Redesigning a minibinder against a streptococcal protein

The target is the Defence against restriction A C-terminal domain-containing protein of Streptococcus, or possibly one domain of it: MASKVLIKNSKNGRQAWFGLPLYFGRLSHIGLTGSYDETIEIVDYEGSGFIGYGLFTVADLEQLNRQVEG

The starting binder has 82 residues: SNFSEEEREIIEILYEVLKEGVKNKDEELVKKAFEFLAKRRMYKVIKELQKRYRVLVEEYIEDKGLQISFYRVVLLVSLKYN

The predicted pose of the binder on its target:
């Protein structure tokens, strides 16, 4: 299971690694609001297993948190 | 970083499958390709193919909603085969 993800704010180009499970408030560190409908970009991940790259919503991150918590 | 000869062959074959899937908007074909790898725990191959897959999605799909749908295919496979 992946343990952290590299998330990019496509509007400003800022990116940061976030541990899983992800607390959505932390997304403000790269200028994201963390609202459920907000589009985010996953550009990399680390850990065992895999997750998806690409464009998702913050709601999609909730599914990743559920997978990690288990 | 380094792939075995078998892994390189699988990457070449599945890249063409993914390209066909994205060009034809065939989510099921994409799902099957990633499920094949996930069932075999070929995580390094999945990571490499995801990089190429993203390029395909952005090249052949203009609609952002449809792009997200194709990215979700891999996410859903990961949730199933973790």
């Amino acid at each position: 299971m992946a343990s952290k993800v590299l998330i990019k704010n496509s509007k400003n180009g800022r990116q940061a690694w976030f541990g899983l499970p992800l607390y959505f408030g932390r997304l403000s560190h790269i200028g994201l609001t963390g609202s459920y409908d907000e589009t985010i970009e996953i550009v990399d991940y680390e850990g065992s297993g895999f997750i998806g790259y690409g464009l998702f919503t913050v709601a999609d991150l909730e599914q990743l948190n559920r997978q990690v918590e288990g | 970083s380094n792939f075995s000869e078998e892994e390189r062959e699988i990457i070449e074959i599945l890249y063409e499958v993914l390209k066909e899937g994205v060009k034809n908007k065939d989510e099921e074909l994409v799902k099957k390709a990633f499920e094949f790898l996930a069932k075999r725990r070929m995580y390094k191959v999945i990571k490499e193919l995801q990089k190429r897959y993203r390029v395909l999605v952005e090249e052949y799909i203009e609609d952002k909603g449809l792009q997200i749908s194709f990215y979700r295919v891999v996410l859903l496979v990961s949730l199933k085969y973790n």

The site on the target comprises strands bearing Asp44, Tyr45, Leu55 and Phe56, a loop from Gly49 to Gly54, and a helical face from Asp60 to Gln67. The binder meets it mainly with its third and fourth helices. All structures and effects on binding described here come from computation, not experiment. Each design is made from, and compared with, the best so far, called the template, and replaced residues are always the binder's.

Methionine in place of Gln50, in the third helix, likely makes the binder neither tighter nor looser. Glutamine hydrogen-bonds to the target's Tyr45 and the backbone of its Ile51 and Tyr53. Methionine instead rests against those residues and Gly52, so nonpolar contact may compensate for the lost bonds. The template stands.

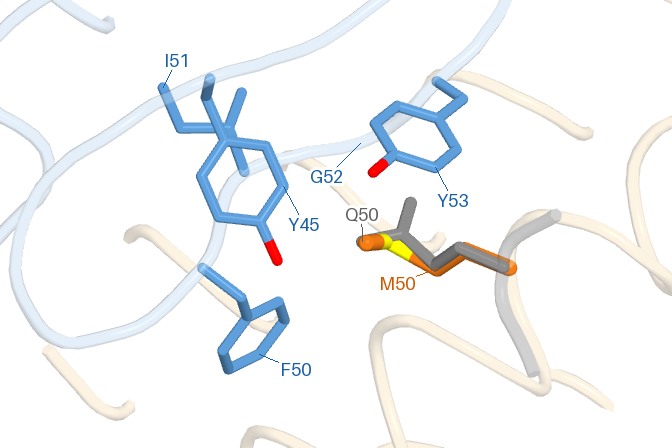
Methionine (orange) replaces Gln50 (gray) beside the target's Tyr45 and Phe50 to Tyr53 (blue). Only one of the repeated predictions is pictured each time, with dashes for its possible hydrogen bonds; the text counts only contacts that most of the models share.

Alanine in place of Gln67, with arginine in place of Tyr71, appears in the model to compromise binding. Both lie in the fourth helix. Gln67 only grazes the target, whereas Tyr71 lies on its Gly54, Leu55 and Phe56, a patch that arginine abandons. Losing this nonpolar cover is the likelier cause, though neither replacement is tested alone.

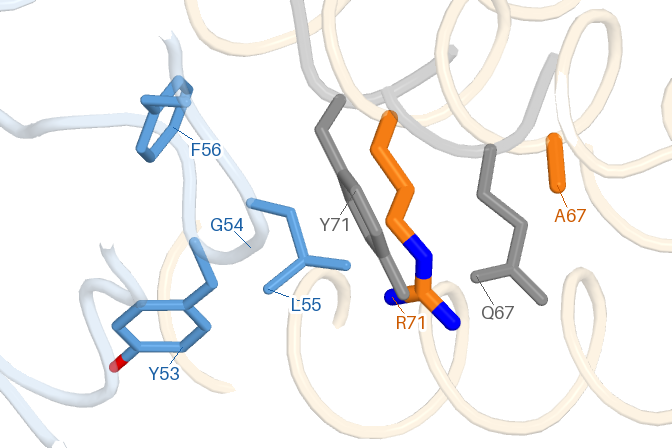
Arginine replaces Tyr71 and alanine replaces Gln67 near the target's Tyr53 to Phe56.

With glutamate in place of Gln50 and lysine in place of Ile68, the predicted verdict is much worse. Glutamate keeps the bond to the target's Tyr45 but, lacking an amide donor, loses those to the backbone. Lysine still touches the target's Leu55, as isoleucine does, and adds a hydrogen bond to its Thr39. Either new charge may be costly to shield from water.

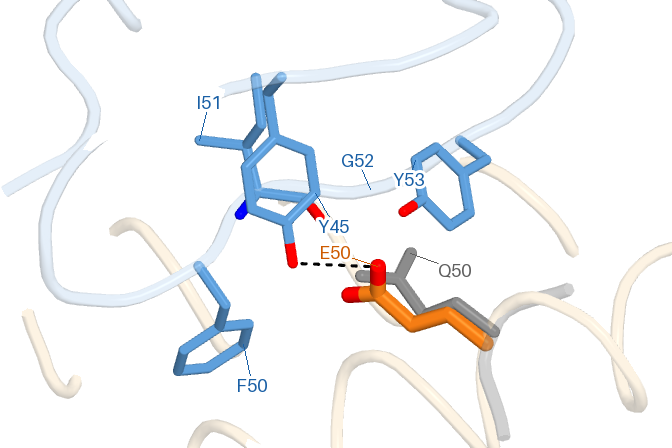
Glutamate replaces Gln50 beside the target's Tyr45, Ile51 and Tyr53.

Phenylalanine goes in place of Tyr71, and the computed affinity rises. The ring covers the same target residues, Gly54 to Phe56, and the binder's Ile68 now reaches Phe56 too. The tyrosine hydroxyl has no hydrogen-bond partner on the target, so removing it may help, although the contacts change little. This design becomes the template.

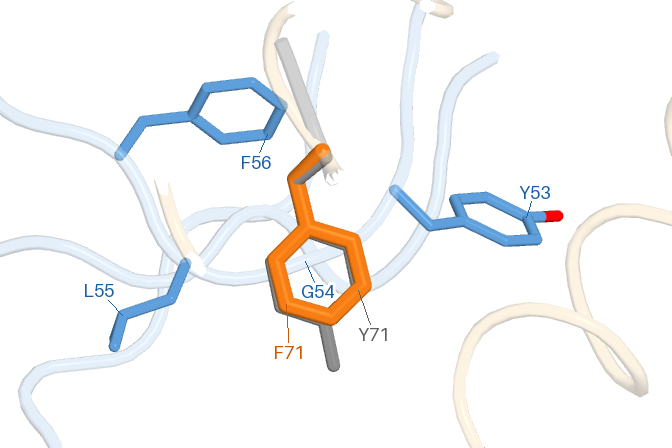
Phenylalanine replaces Tyr71 over the target's Gly54, Leu55 and Phe56.

The design with lysine in place of Glu6 is expected to bind just as the template does. Neither residue at this first-helix position stays in touch with the target, which presumably explains why reversing the charge matters so little.

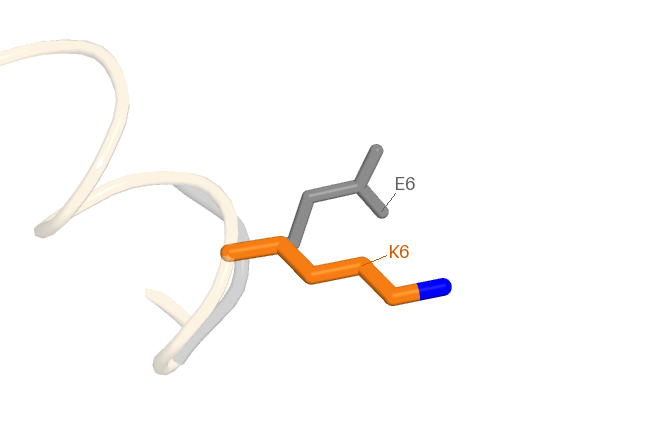
Lysine replaces Glu6, with no target residue near enough to show.

Glutamate in place of Lys64, together with alanine in place of Ser78, gives what is predicted to be a better binder. Both are in the fourth helix. Glutamate settles against the target's Leu55, which lysine only brushes in the template. Alanine keeps serine's contact with the target's Phe50, and is both less polar and more favorable to a helix. Either could be responsible, and both enter the template.

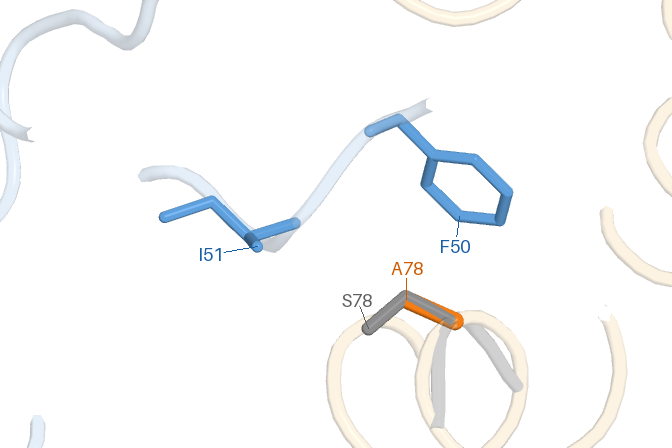
Alanine replaces Ser78 beside the target's Phe50 and Ile51.

Lysine in place of Arg41 leaves the modelled grip neither tighter nor looser. This loop position keeps its positive charge and has no lasting contact with the target in either form. Arginine stays.

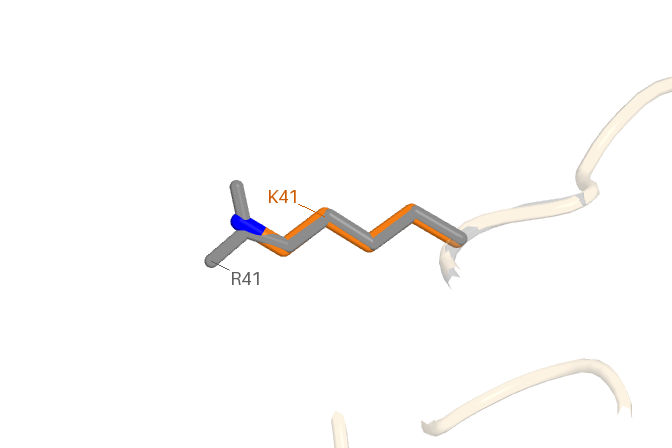
Lysine replaces Arg41, too far from the target for any of its residues to appear.

Aspartate in place of Glu64 appears, by calculation, to weaken binding. The charge is the same, but the side chain is one methylene shorter and scarcely reaches the target's Leu55. Reach may therefore matter here, as may aspartate's poorer fit to a helix. Glutamate stays.

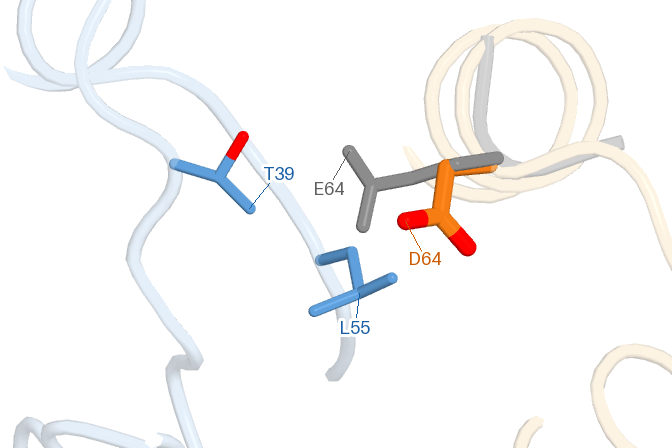
Aspartate replaces Glu64 near the target's Thr39 and Leu55.

For arginine in place of Lys51, histidine in place of Phe71 and leucine in place of Ala78, the computed result is far worse. Arginine loses lysine's contact with the target's Tyr53. Histidine hydrogen-bonds to that residue's backbone but sets a polar ring on the Leu55 and Phe56 patch. Leucine still meets the target's Phe50, while the binder's Ala38 loses it and Tyr43 loses the neighboring Gly49. The added bulk may push that loop away, but the three effects cannot be separated.

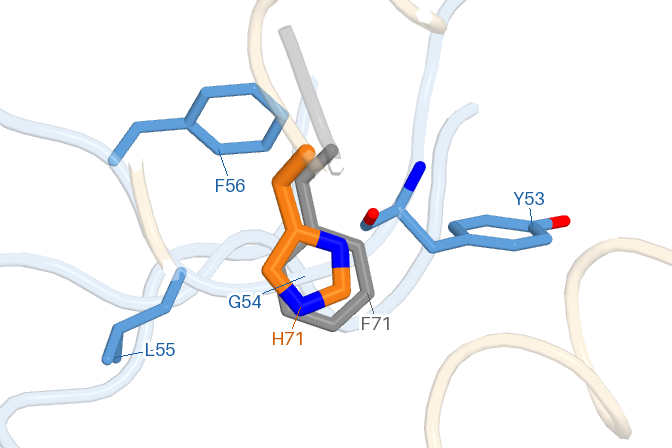
Histidine replaces Phe71 beside the target's Tyr53 to Phe56.

Lysine goes in place of Gln50 and glutamate in place of Gln67, and predicted affinity falls sharply. The complex cannot be modelled with confidence, so there are no new contacts to interpret. Since the binder's Gln67 is peripheral, a charge where Gln50 meets the target's loop backbone is the more plausible cause.

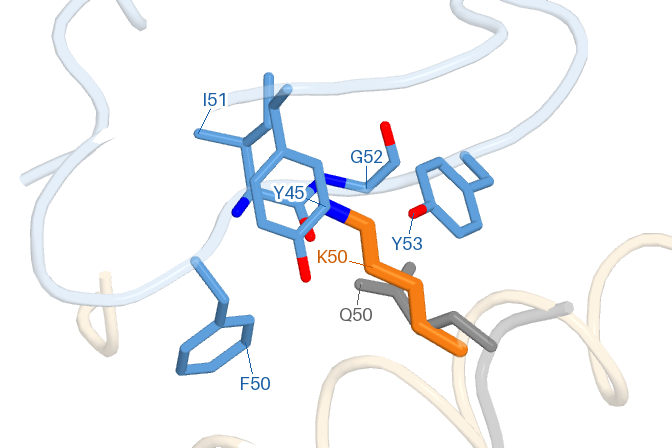
Lysine replaces Gln50 near the target's Tyr45 and Phe50 to Tyr53, with the variant overlaid on the template's pose.

The design with serine in place of Gln50, lysine in place of Ser69 and asparagine in place of Leu76 is expected to bind more avidly than the template. Serine gives up glutamine's hydrogen bonds and simply touches the target's Tyr53. Fourth-helix positions 69 and 76 make no lasting target contact before or after. Elsewhere, the binder's Arg54 gains the target's Tyr53, its Val77 gains the target's Phe50, and its Glu58 is no longer near the like-charged target Glu41. A small side chain at 50 may let the helices seat better, though the credit cannot be assigned. All three enter the template.

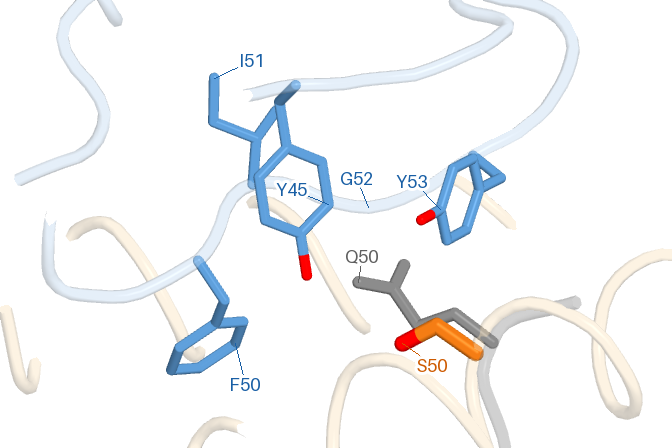
Serine replaces Gln50 beside the target's Tyr45 and Phe50 to Tyr53.

Leucine in place of Phe71 gives a binder likely on par with the template. It loses the ring's contact with the target's Tyr53 but still covers Gly54 to Phe56, suggesting that nonpolar bulk suffices without aromaticity. Phenylalanine stays.

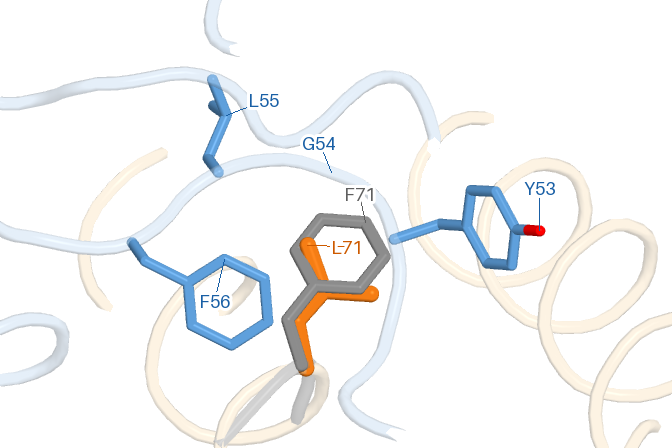
Leucine replaces Phe71 over the target's Tyr53 to Phe56.

Tyrosine in place of Phe71, restoring the original residue, likely neither tightens nor loosens binding. It too covers the target's Gly54 to Phe56 and misses Tyr53. Phenylalanine's earlier advantage thus seems to depend on the surrounding sequence, in a way the contacts do not explain. The template is unchanged.

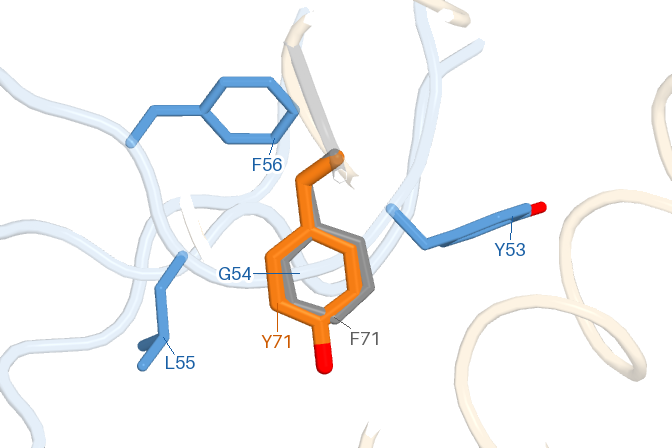
Tyrosine replaces Phe71 over the target's Tyr53 to Phe56.

Tyrosine in place of both Lys47 and Leu79 appears in the model to compromise binding severely. Lys47, in the third helix, forms a salt bridge with the target's Asp44 and bonds to its Tyr45 backbone. Tyrosine offers only neutral hydrogen bonds, to the target's Asp44 and Tyr53. Leu79, late in the fourth helix, nestles among the target's Gln63, Leu64 and Gln67, of which tyrosine keeps only Gln67. Either loss could account for the decline.

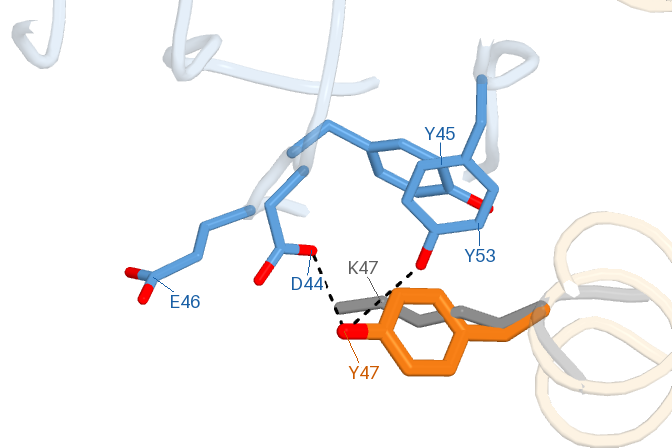
Tyrosine replaces Lys47 near the target's Asp44, Tyr45 and Tyr53.

With arginine in place of both Lys51 and Leu79, and leucine in place of Asn82, the prediction is much worse. Position 51 keeps the target's Tyr53 this time, but Arg79 trades leucine's close fit for a hydrogen bond to the target's Gln63. The terminal Asn82 touches the target's Met1 and Phe50 and bonds to the latter's backbone; leucine shifts to the target's Gln67. This end of the binder probably loses its anchorage.

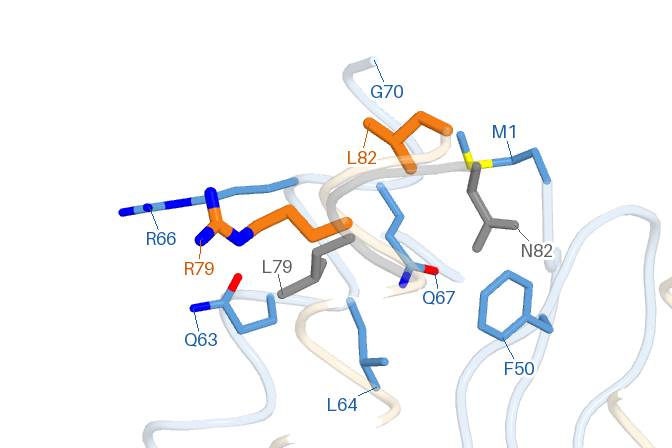
Arginine replaces Leu79 and leucine replaces Asn82 near the target's Met1, Phe50, Gln63, Leu64 and Gln67.

Isoleucine goes in place of Val77, and computed affinity holds steady. Both branched side chains lean on the target's Phe50 from the fourth helix, so the extra carbon seems to add little. Valine stays.

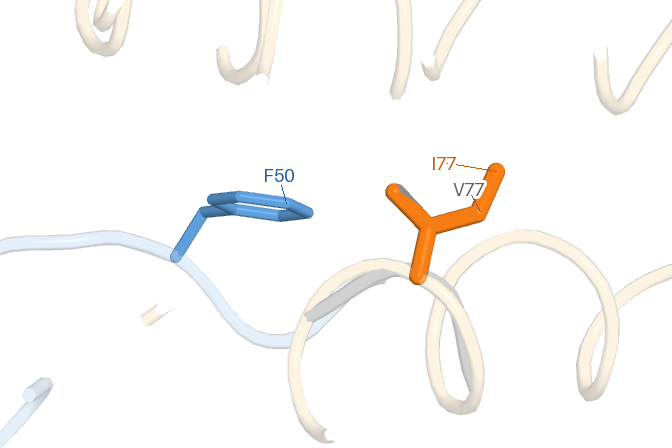
Isoleucine replaces Val77 beside the target's Phe50.

The design with histidine in place of Arg72 and serine in place of Leu79 is expected to bind far less avidly. Histidine touches the target's Phe56 but reduces arginine's salt bridge with the target's Asp60 to a hydrogen bond. Serine keeps the target's Gln67 but loses its Gln63 and Leu64. Every replacement of Leu79 forfeits those two packing contacts and accompanies a large predicted loss, though always alongside other changes.

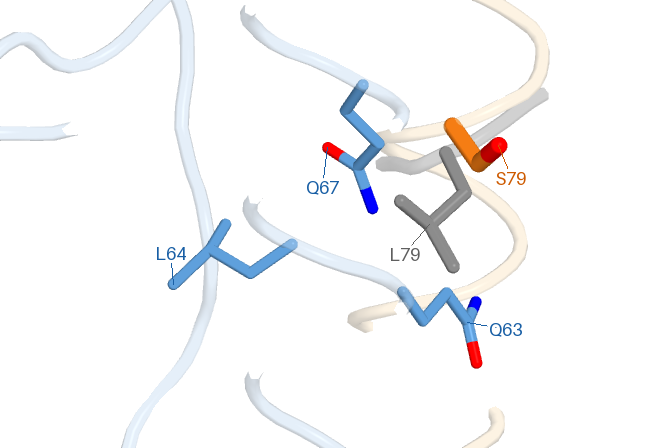
Serine replaces Leu79 beside the target's Gln63, Leu64 and Gln67.

Glycine in place of Lys80 yields a binder predicted to match the template. Either residue only skims the target's Gln67, and glycine's flexibility may cost little so near the helix end. Lysine stays.

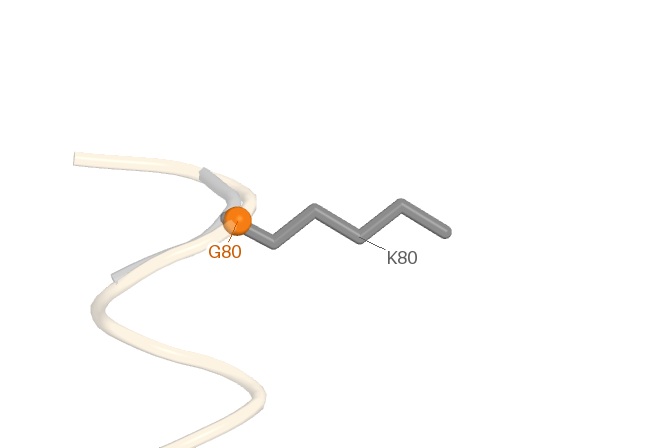
Glycine replaces Lys80, with no target residue close enough to be shown.

The best design carries Ser50, Glu64, Lys69, Phe71, Asn76 and Ala78. Its interface is modelled with confidence, and it is predicted to bind far better than the starting binder: SNFSEEEREIIEILYEVLKEGVKNKDEELVKKAFEFLAKRRMYKVIKELSKRYRVLVEEYIEDEGLQIKFFRVVLNVALKYN

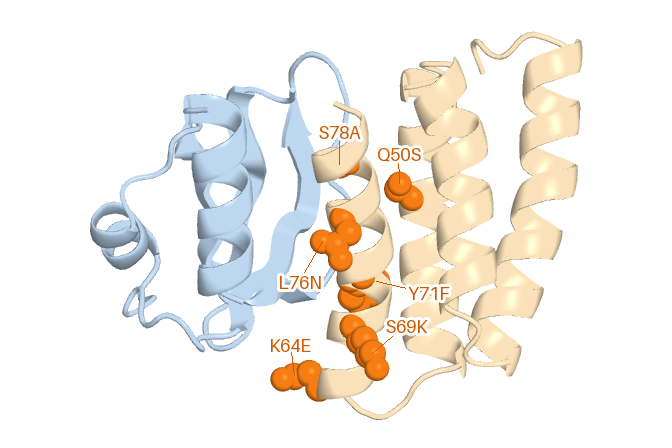
The final complex shows the target in pale blue, the binder in pale orange and the replaced side chains as orange spheres.

The predictions favor nonpolar cover for the target's hydrophobic patches. Binder position 71 needs a large, uncharged side chain over the target's Gly54 to Phe56; phenylalanine, leucine and tyrosine serve about equally in the final setting. Beside it, Ile68 and Glu64 meet the target's Leu55, with glutamate preferred to the shorter aspartate. The binder's Ala38, Tyr43, Ile46, Val74, Val77, Ala78 and Asn82 surround the target's Phe50, while its Leu75 and Leu79 lie against the target's helix. The favored designs also keep positive charges at 47, 54 and 72, paired with the target's Asp44, Glu41 and Asp60, and an uncharged residue at 50, where serine suffices.

The predictions caution against charge at 50 or 68, arginine or histidine at 71, bulk at 78, and giving up Leu79, Asn82 or the salt bridges of Lys47 and Arg72. These cautions come from combined replacements, so each remains an inference.